# An antibody Fv against a DUF3301 domain-containing protein

The surface covered by the binder consisted of a stretch of helix, the loop leading out of it, and neighbouring loops. It belonged to a DUF3301 domain-containing protein from Methylococcales, and the binder was an antibody Fv. Every structure and every effect on binding described here was predicted by computation, not measured.

Target sequence: MFNNIVSISLLLLFYWYWQAAQTAKMLALHATKSRCMALELLMLDEYVALSGMGLKRNAAGKWQVCRCYTFEFASIGDERYNGVCTVLGDRVLSITMQPYRIE

Starting Fv: VH: QVQLVQSGAEVKKPGASVKLSCKASGYTFTSFGMNWVRQAPGQGLEWIGRILPHYGAASYAQKFQGRATLTADESTSTAYMELSSLRSEDTAVYFCARRKTRGENGGLKYWGQGTLVTVSS VL: DIQMTQSPSSLSASVGDRVTITCRASQSIDDDLNWYQQKPGKAPKLLIYAADKLESGVPSRFSGSGSGTDFTLTISSLQPEDFATYYCQQGYPDPLTFGQGTKVEIK

Modelled complex:
Amino acid sequence: MFNNIVSISLLLLFYWYWQAAQTAKMLALHATKSRCMALELLMLDEYVALSGMGLKRNAAGKWQVCRCYTFEFASIGDERYNGVCTVLGDRVLSITMQPYRIE
Amino acid sequence: QVQLVQSGAEVKKPGASVKLSCKASGYTFTSFGMNWVRQAPGQGLEWIGRILPHYGAASYAQKFQGRATLTADESTSTAYMELSSLRSEDTAVYFCARRKTRGENGGLKYWGQGTLVTVSS
Amino acid sequence: DIQMTQSPSSLSASVGDRVTITCRASQSIDDDLNWYQQKPGKAPKLLIYAADKLESGVPSRFSGSGSGTDFTLTISSLQPEDFATYYCQQGYPDPLTFGQGTKVEIK
């Protein structure tokens, strides 16, 4: 009886963790793709990979889960460049891009 | 000296399609996206979309998604905009425009002369 | 989508007047705002980019200011050749959107 309650609670917590992670990944993908297109860059593979997690304070001072996603993009030619999209809670905090050729 | 030279005026009936061209010169065509903006008579400016000529990737305003098709031909340095299922509300001057610089906000510095498309029954 | 609202829709002013046009974004666009001048029968001409940077060849009487949601184009001393319609435009994110325009008429 007690073990069943603990097991159900752990499954619900895991589900909520998984849902938050999927939401953050979709936010990162959408924001990164939009940023690349607006800078006239091609987002390669249209994919972001989780590269780090942590805690960071938002603008209101509240601690939130911070997730970092890496992505690749092209500018001119066939060189691949890296960028990082940082998601704080349910908001995109920043997108940082490796310096790239514009000519 | 960047130049964008557009195709001539078109008169179309409702339900038809139109394909406009914008020939670029004075710069590396594949290094910049090409934007399309229209202006109905006596009205403001409306962004249609942008194409990245090297990749063939395009972004559209939602109003034009499914009706507008942006393409580019690298060999002729020419961008194209096709608009289908024309209505009288599509009567406008259509401009092609290139951003001032890559990689940051520089605005649309270079504009074609515009192409008038008239849709009347 | 970001809506850009210009004020006023039209104005009349005399040569030498100081003219101010405002533009408000429906959400923050930092400094990704451009100003254009358009005369009848012509393509728009870029005046100001990045909210406050003057494009080359544009007279110094034109200036821009603002960040976030509220932006201003100022003509310090209106000249006869400044009769035109002025548009603000947000440069990021897509879709790019323009203000409805402000027609400036010389008295």

Residues are numbered sequentially along each chain, without an antibody numbering scheme. Binder residues are marked VH or VL, and each step was made on, and compared with, the best design so far.

## The heavy-chain loops

The first step, VH R102D + G103E in CDR-H3, was disfavored by the calculation. It replaced an arginine and a flexible glycine with acidic residues. Neither this variant nor the starting Fv had a reliable pose, so contacts could not explain the difference. The starting design was retained.

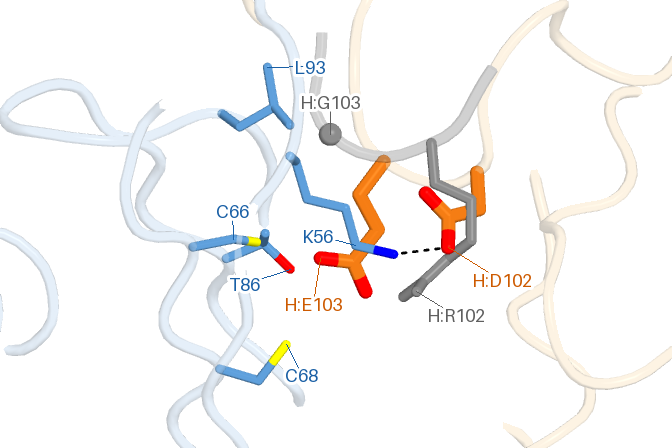
VH R102D + G103E near target Lys56, Cys66, Cys68, Thr86 and Leu93, with the old binder laid onto the new pose, old side chains gray, new ones orange and target residues blue. Throughout, dashed lines are the polar contacts of just the one model drawn; the text goes by what most predictions agree on, which may be fewer bonds.

VH Y55F, in CDR-H2, was predicted to boost binding greatly and was carried forward. A credible pose now emerged, with the phenyl ring resting against target Leu42, Ala74 and Ser75. Removing the hydroxyl may have made the ring easier to bury on this largely nonpolar patch, although there was no dependable tyrosine pose for comparison.

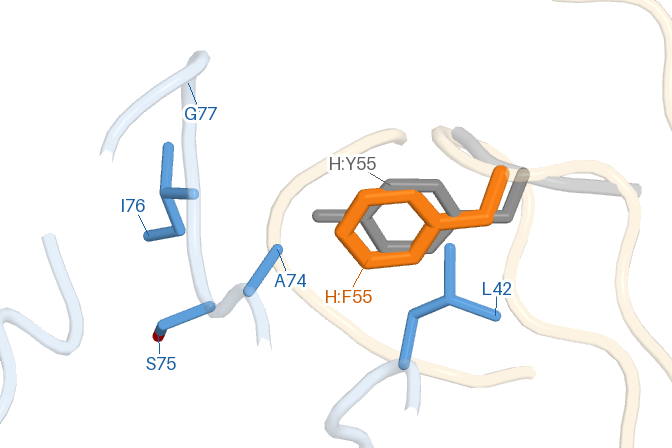
VH Y55F with target Leu42, Ala74, Ser75, Ile76 and Gly77.

## CDR-L3 and the target helix

With VL P93L, predicted affinity rose, and this became the best design so far. The proline had made no consistent contact, whereas leucine lay against target Ser34 and Arg35, plausibly because its longer side chain could reach the helix. Elsewhere, VH His54 met target Ile76 and VH Asn105 formed a hydrogen bond to target Arg35. VH Arg99 exchanged its salt bridge with target Glu40 for packing, while contacts from VH Leu52 to target Met37 and from VL Tyr92 to target Ala38 disappeared.

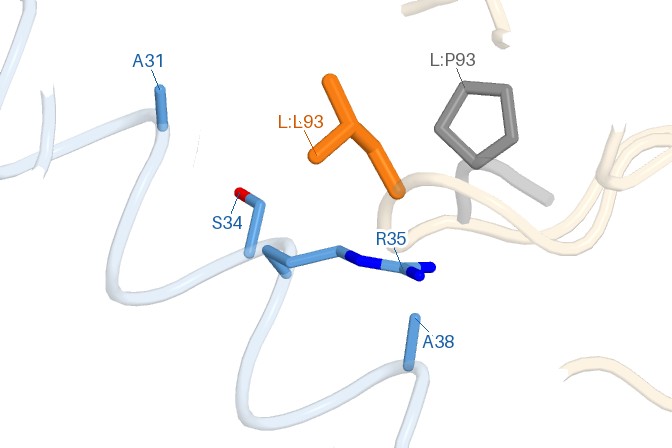
VL P93L with target Ala31, Ser34, Arg35 and Ala38.

Next door, VL Y92S left predicted binding about the same and was not kept. Serine preserved the hydrogen bond from the binder backbone to target Arg35 but lost the packing that tyrosine had provided. The ring thus appeared dispensable, though a new salt bridge between VH Arg102 and target Glu40 may have compensated.

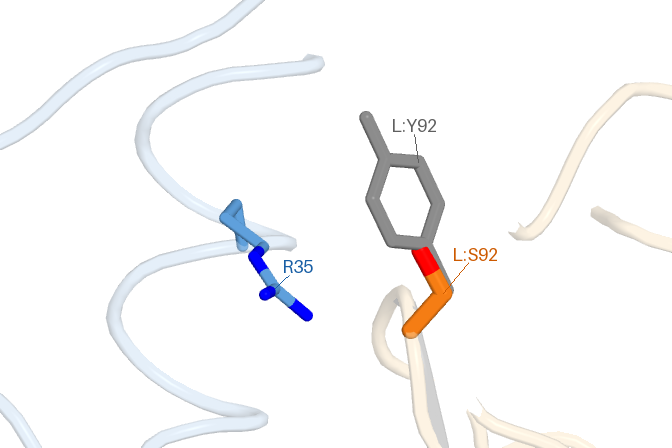
VL Y92S with target Arg35.

VL D94W underperformed in silico. Aspartate had sat against target Met37 and Ala38, with a backbone-to-backbone hydrogen bond to target Ser34. Tryptophan kept that bond but packed on Ser34 and Met37, leaving Ala38 to VL Leu96. The indole was perhaps too bulky for a position so close to the helix.

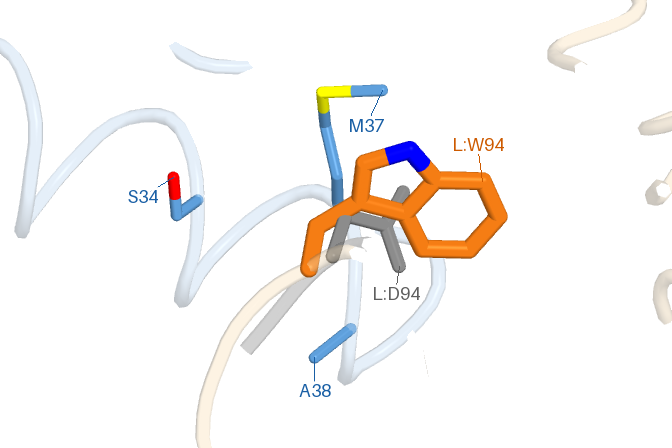
VL D94W with target Ser34, Met37 and Ala38.

## The helix end and the Glu40 loop

VH F32K + VL G91L made no appreciable difference to the ranking, and neither mutation was adopted. Before and after, VH position 32 in CDR-H1 only grazed target Glu40, and VL position 91 only brushed target Arg35 and Ala38. Such marginal contact may explain why very different side chains were tolerated.

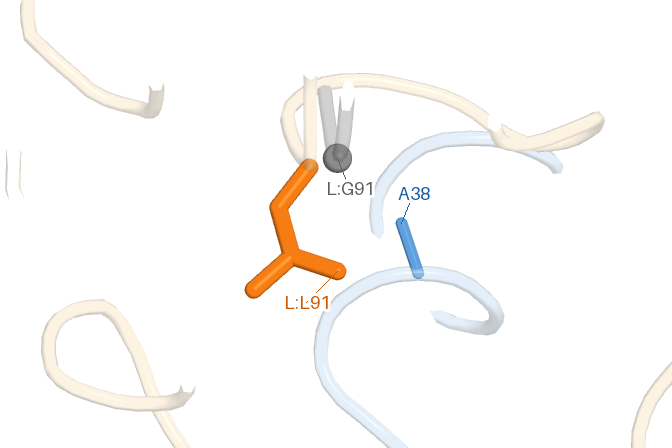
VL G91L with target Ala38.

The CDR-H1 pair VH F32D + G33H ranked worse and was dropped. VH Gly33 had hydrogen-bonded to target Glu40 through its backbone. Histidine formed its own hydrogen bond and packed against that glutamate, while VH Asp32 made no lasting contact. Meanwhile, VH His54 lost target Ile76, and VH Arg102 lost target Ser75 and Ile102. Crowding by the histidine or an acid placed near Glu40 could have been responsible, but the pair did not separate them.

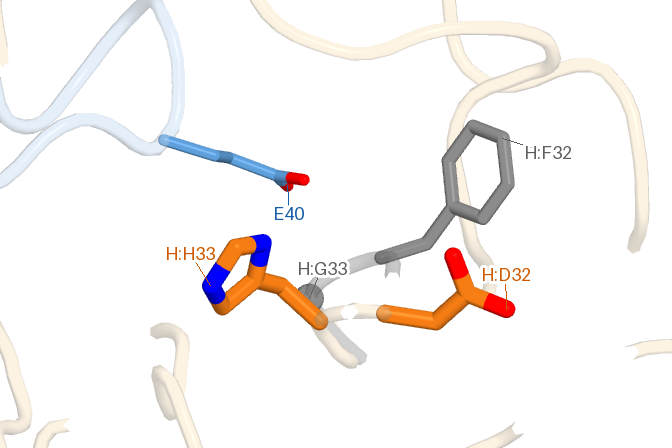
VH F32D + G33H with target Glu40.

VH L52R, in CDR-H2, was predicted to diminish binding. Leucine had packed against target Glu40. Arginine, despite its complementary charge, instead hydrogen-bonded to the backbone of target Leu41, and the backbone bond between VL Asp94 and target Ser34 was lost. A compact nonpolar side chain apparently fitted here better than a long charged one.

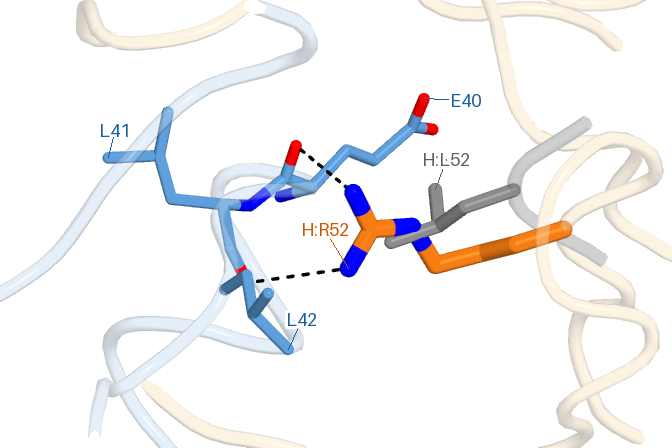
VH L52R with target Glu40, Leu41 and Leu42.

For VH F55E + R99H, predicted affinity was essentially unchanged, so the best design so far stood. VH Glu55 still touched target Leu42 but no longer Ser75, and VH His99 hydrogen-bonded to target Glu40 where arginine had packed. CDR-H3 also rearranged, with VH Gly103 gaining hydrogen bonds to target Leu39 and Tyr100. Gains may have offset losses, but the pair showed that a ring at VH position 55 was not indispensable.

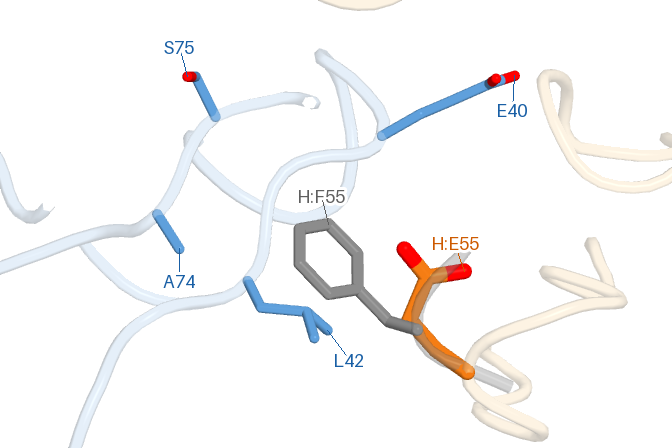
VH F55E with target Glu40, Leu42, Ala74 and Ser75.

## Both chains across the helix and loops

VL D94E was disfavored by the calculation. Glutamate kept the charge, the backbone bond to target Ser34 and the packing on target Met37 and Ala38, so local contacts did not explain the result. Farther away, VH Arg50 lost its packing on target Glu40 and VH Arg102 its bond to target Ser75. As with tryptophan, a larger side chain may have nudged the Fv out of position.

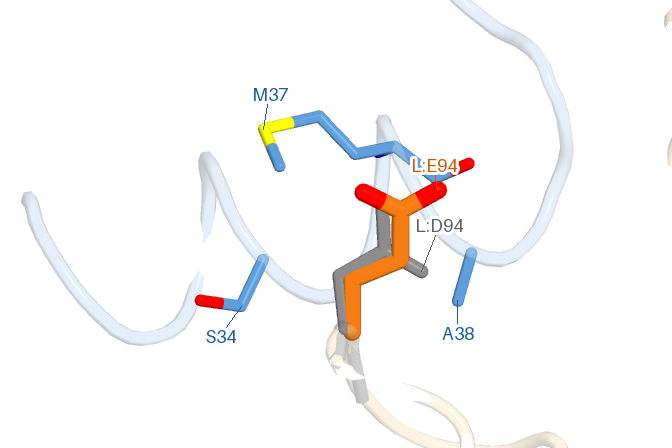
VL D94E with target Ser34, Met37 and Ala38.

With VH G33Y + VL L93Q, predicted affinity fell sharply. No trustworthy pose remained. The mutations placed a large ring where glycine had bonded to target Glu40 and a polar amide where leucine had lain on target Ser34 and Arg35. Either could have contributed.

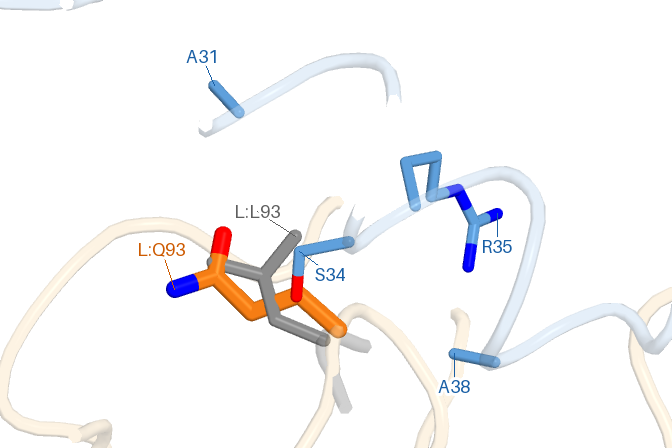
VL L93Q with target Ala31, Ser34, Arg35 and Ala38.

VH F55G + VL G91E ranked worse. Glycine gave up the packing on target Leu42 and Ser75, while VL Glu91 stayed at the fringe of target Arg35 and Ala38 without forming a salt bridge. Leaving Leu42 uncovered was a plausible cause, since both phenylalanine and glutamate had reached it, but the light-chain mutation could not be excluded.

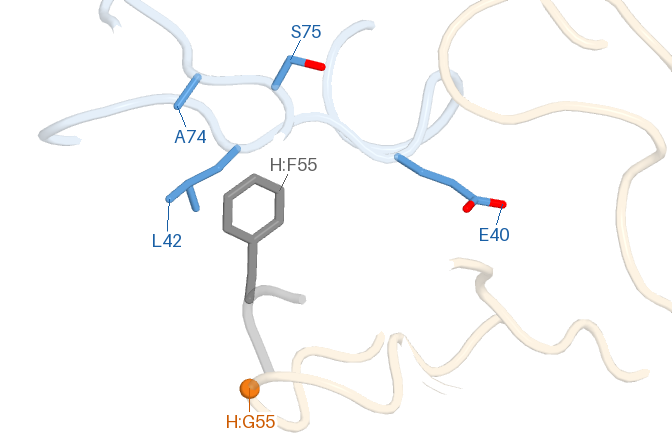
VH F55G with target Glu40, Leu42, Ala74 and Ser75.

On its own, VH G33V underperformed in silico by a wide margin. Valine retained the backbone hydrogen bond to target Glu40 and added packing against it. However, VH Arg50 and VH Arg99 both lost their packing on that glutamate, and Arg50 moved its hydrogen bond from the backbone of target Met37 to that of Ser34. Even a small branched side chain seemed to take up room needed to seat Glu40 among the arginines.

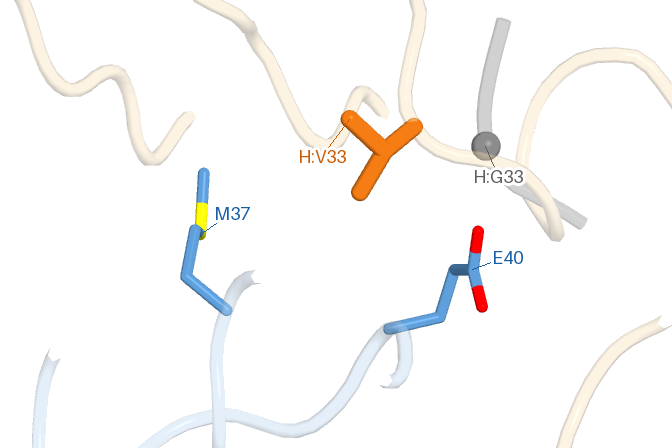
VH G33V with target Met37 and Glu40.

VL D94N ranked about level with the best design so far and was not adopted. Asparagine held the backbone bond to target Ser34 and packed on Ser34 and Met37, no longer on Ala38. Tryptophan had made the same contacts and ranked worse, as had glutamate, which suggested that size mattered more here than charge.

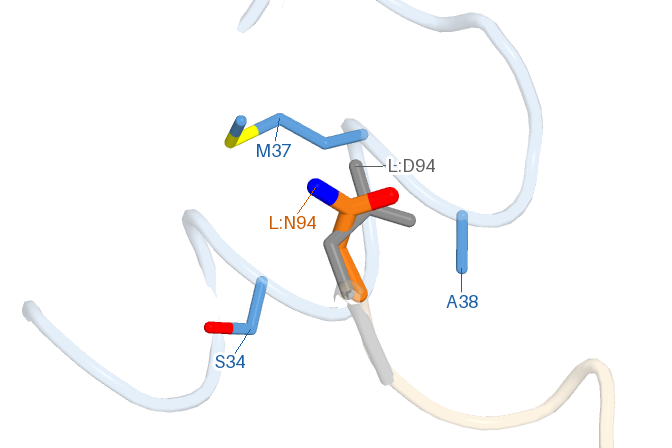
VL D94N with target Ser34, Met37 and Ala38.

## CDR-H3, CDR-H1 and the Glu40 loop

VH G103D + E104P was favored by the calculation, and both mutations were carried forward. VH Glu104 had lacked a stable contact, whereas proline packed against target Leu39. VH position 103 stayed peripheral, skimming target Ile102 but no longer Tyr100. VH Arg102 gained packing and a salt bridge with target Glu40 while giving up its bond to target Ser75, and VH Asn105 released target Arg35. Removing a glycine and adding a proline may have stiffened CDR-H3 in a useful shape, though neither mutation was tested alone.

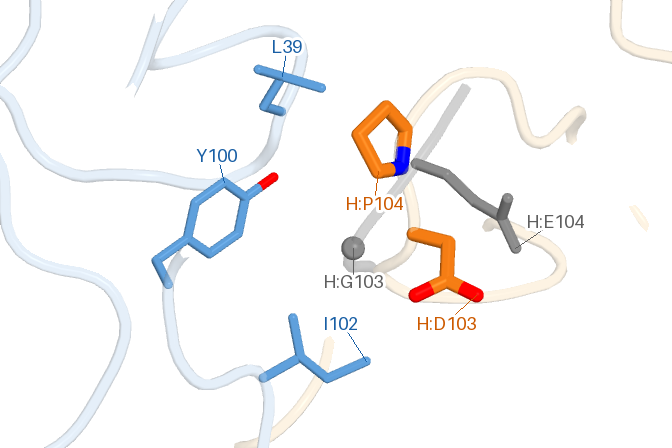
VH G103D + E104P with target Leu39, Tyr100 and Ile102.

VH G33R was predicted to diminish binding severely and was discarded. Glycine had supplied its backbone bond to target Glu40, but with arginine no reliable pose was found. Opposite charge apparently could not make up for lack of space, consistent with the poorer ranking of the histidine, tyrosine and valine variants.

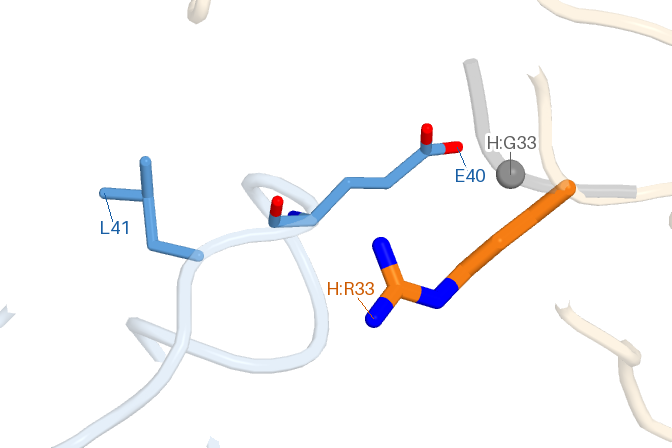
VH G33R with target Glu40 and Leu41.

## What the target wants from a binder

The best design overall carried VH Y55F + G103D + E104P and VL P93L. It ranked far above the starting Fv, and its predicted interface was moderately confident.

Final Fv: VH: QVQLVQSGAEVKKPGASVKLSCKASGYTFTSFGMNWVRQAPGQGLEWIGRILPHFGAASYAQKFQGRATLTADESTSTAYMELSSLRSEDTAVYFCARRKTRDPNGGLKYWGQGTLVTVSS VL: DIQMTQSPSSLSASVGDRVTITCRASQSIDDDLNWYQQKPGKAPKLLIYAADKLESGVPSRFSGSGSGTDFTLTISSLQPEDFATYYCQQGYLDPLTFGQGTKVEIK

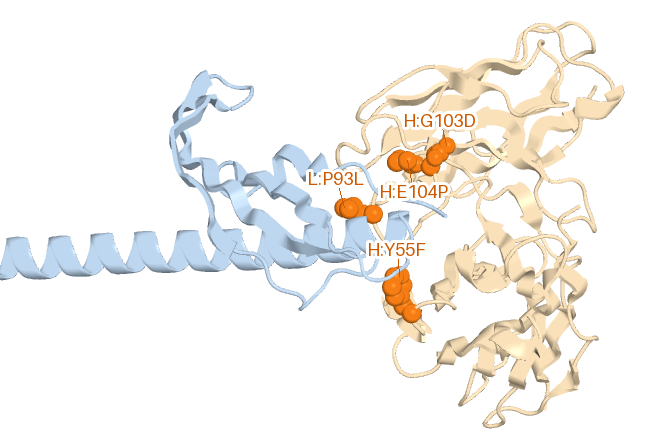
The whole final complex, with the target pale blue, the binder pale orange and side chains that differ from the start as orange spheres.

The predictions favored an interface organized around target Glu40. VH Gly33 offered it a backbone hydrogen bond and room, VH Arg50, Leu52 and Arg99 packed around it, and VH Arg102 supplied a salt bridge. Nonpolar side chains suited the flanking surfaces: VH Phe55 on target Leu42, Ala74 and Ser75, and VH Pro104, introduced together with Asp103, on target Leu39.

Along the helix, the calculations favored leucine over proline at VL position 93 and a short aspartate or asparagine at VL position 94. Target Arg35 was held by a salt bridge from VL Asp32 and a backbone hydrogen bond from VL position 92, where serine served about as well as tyrosine.

The predictions argued most strongly against adding a side chain at VH position 33. They also disfavored larger residues at VL position 94, arginine at VH position 52 and, in the starting design, tyrosine at VH position 55. Near Glu40, extra contacts or a complementary charge did not by themselves raise predicted affinity, and leaving the glutamate enough space appeared to matter more.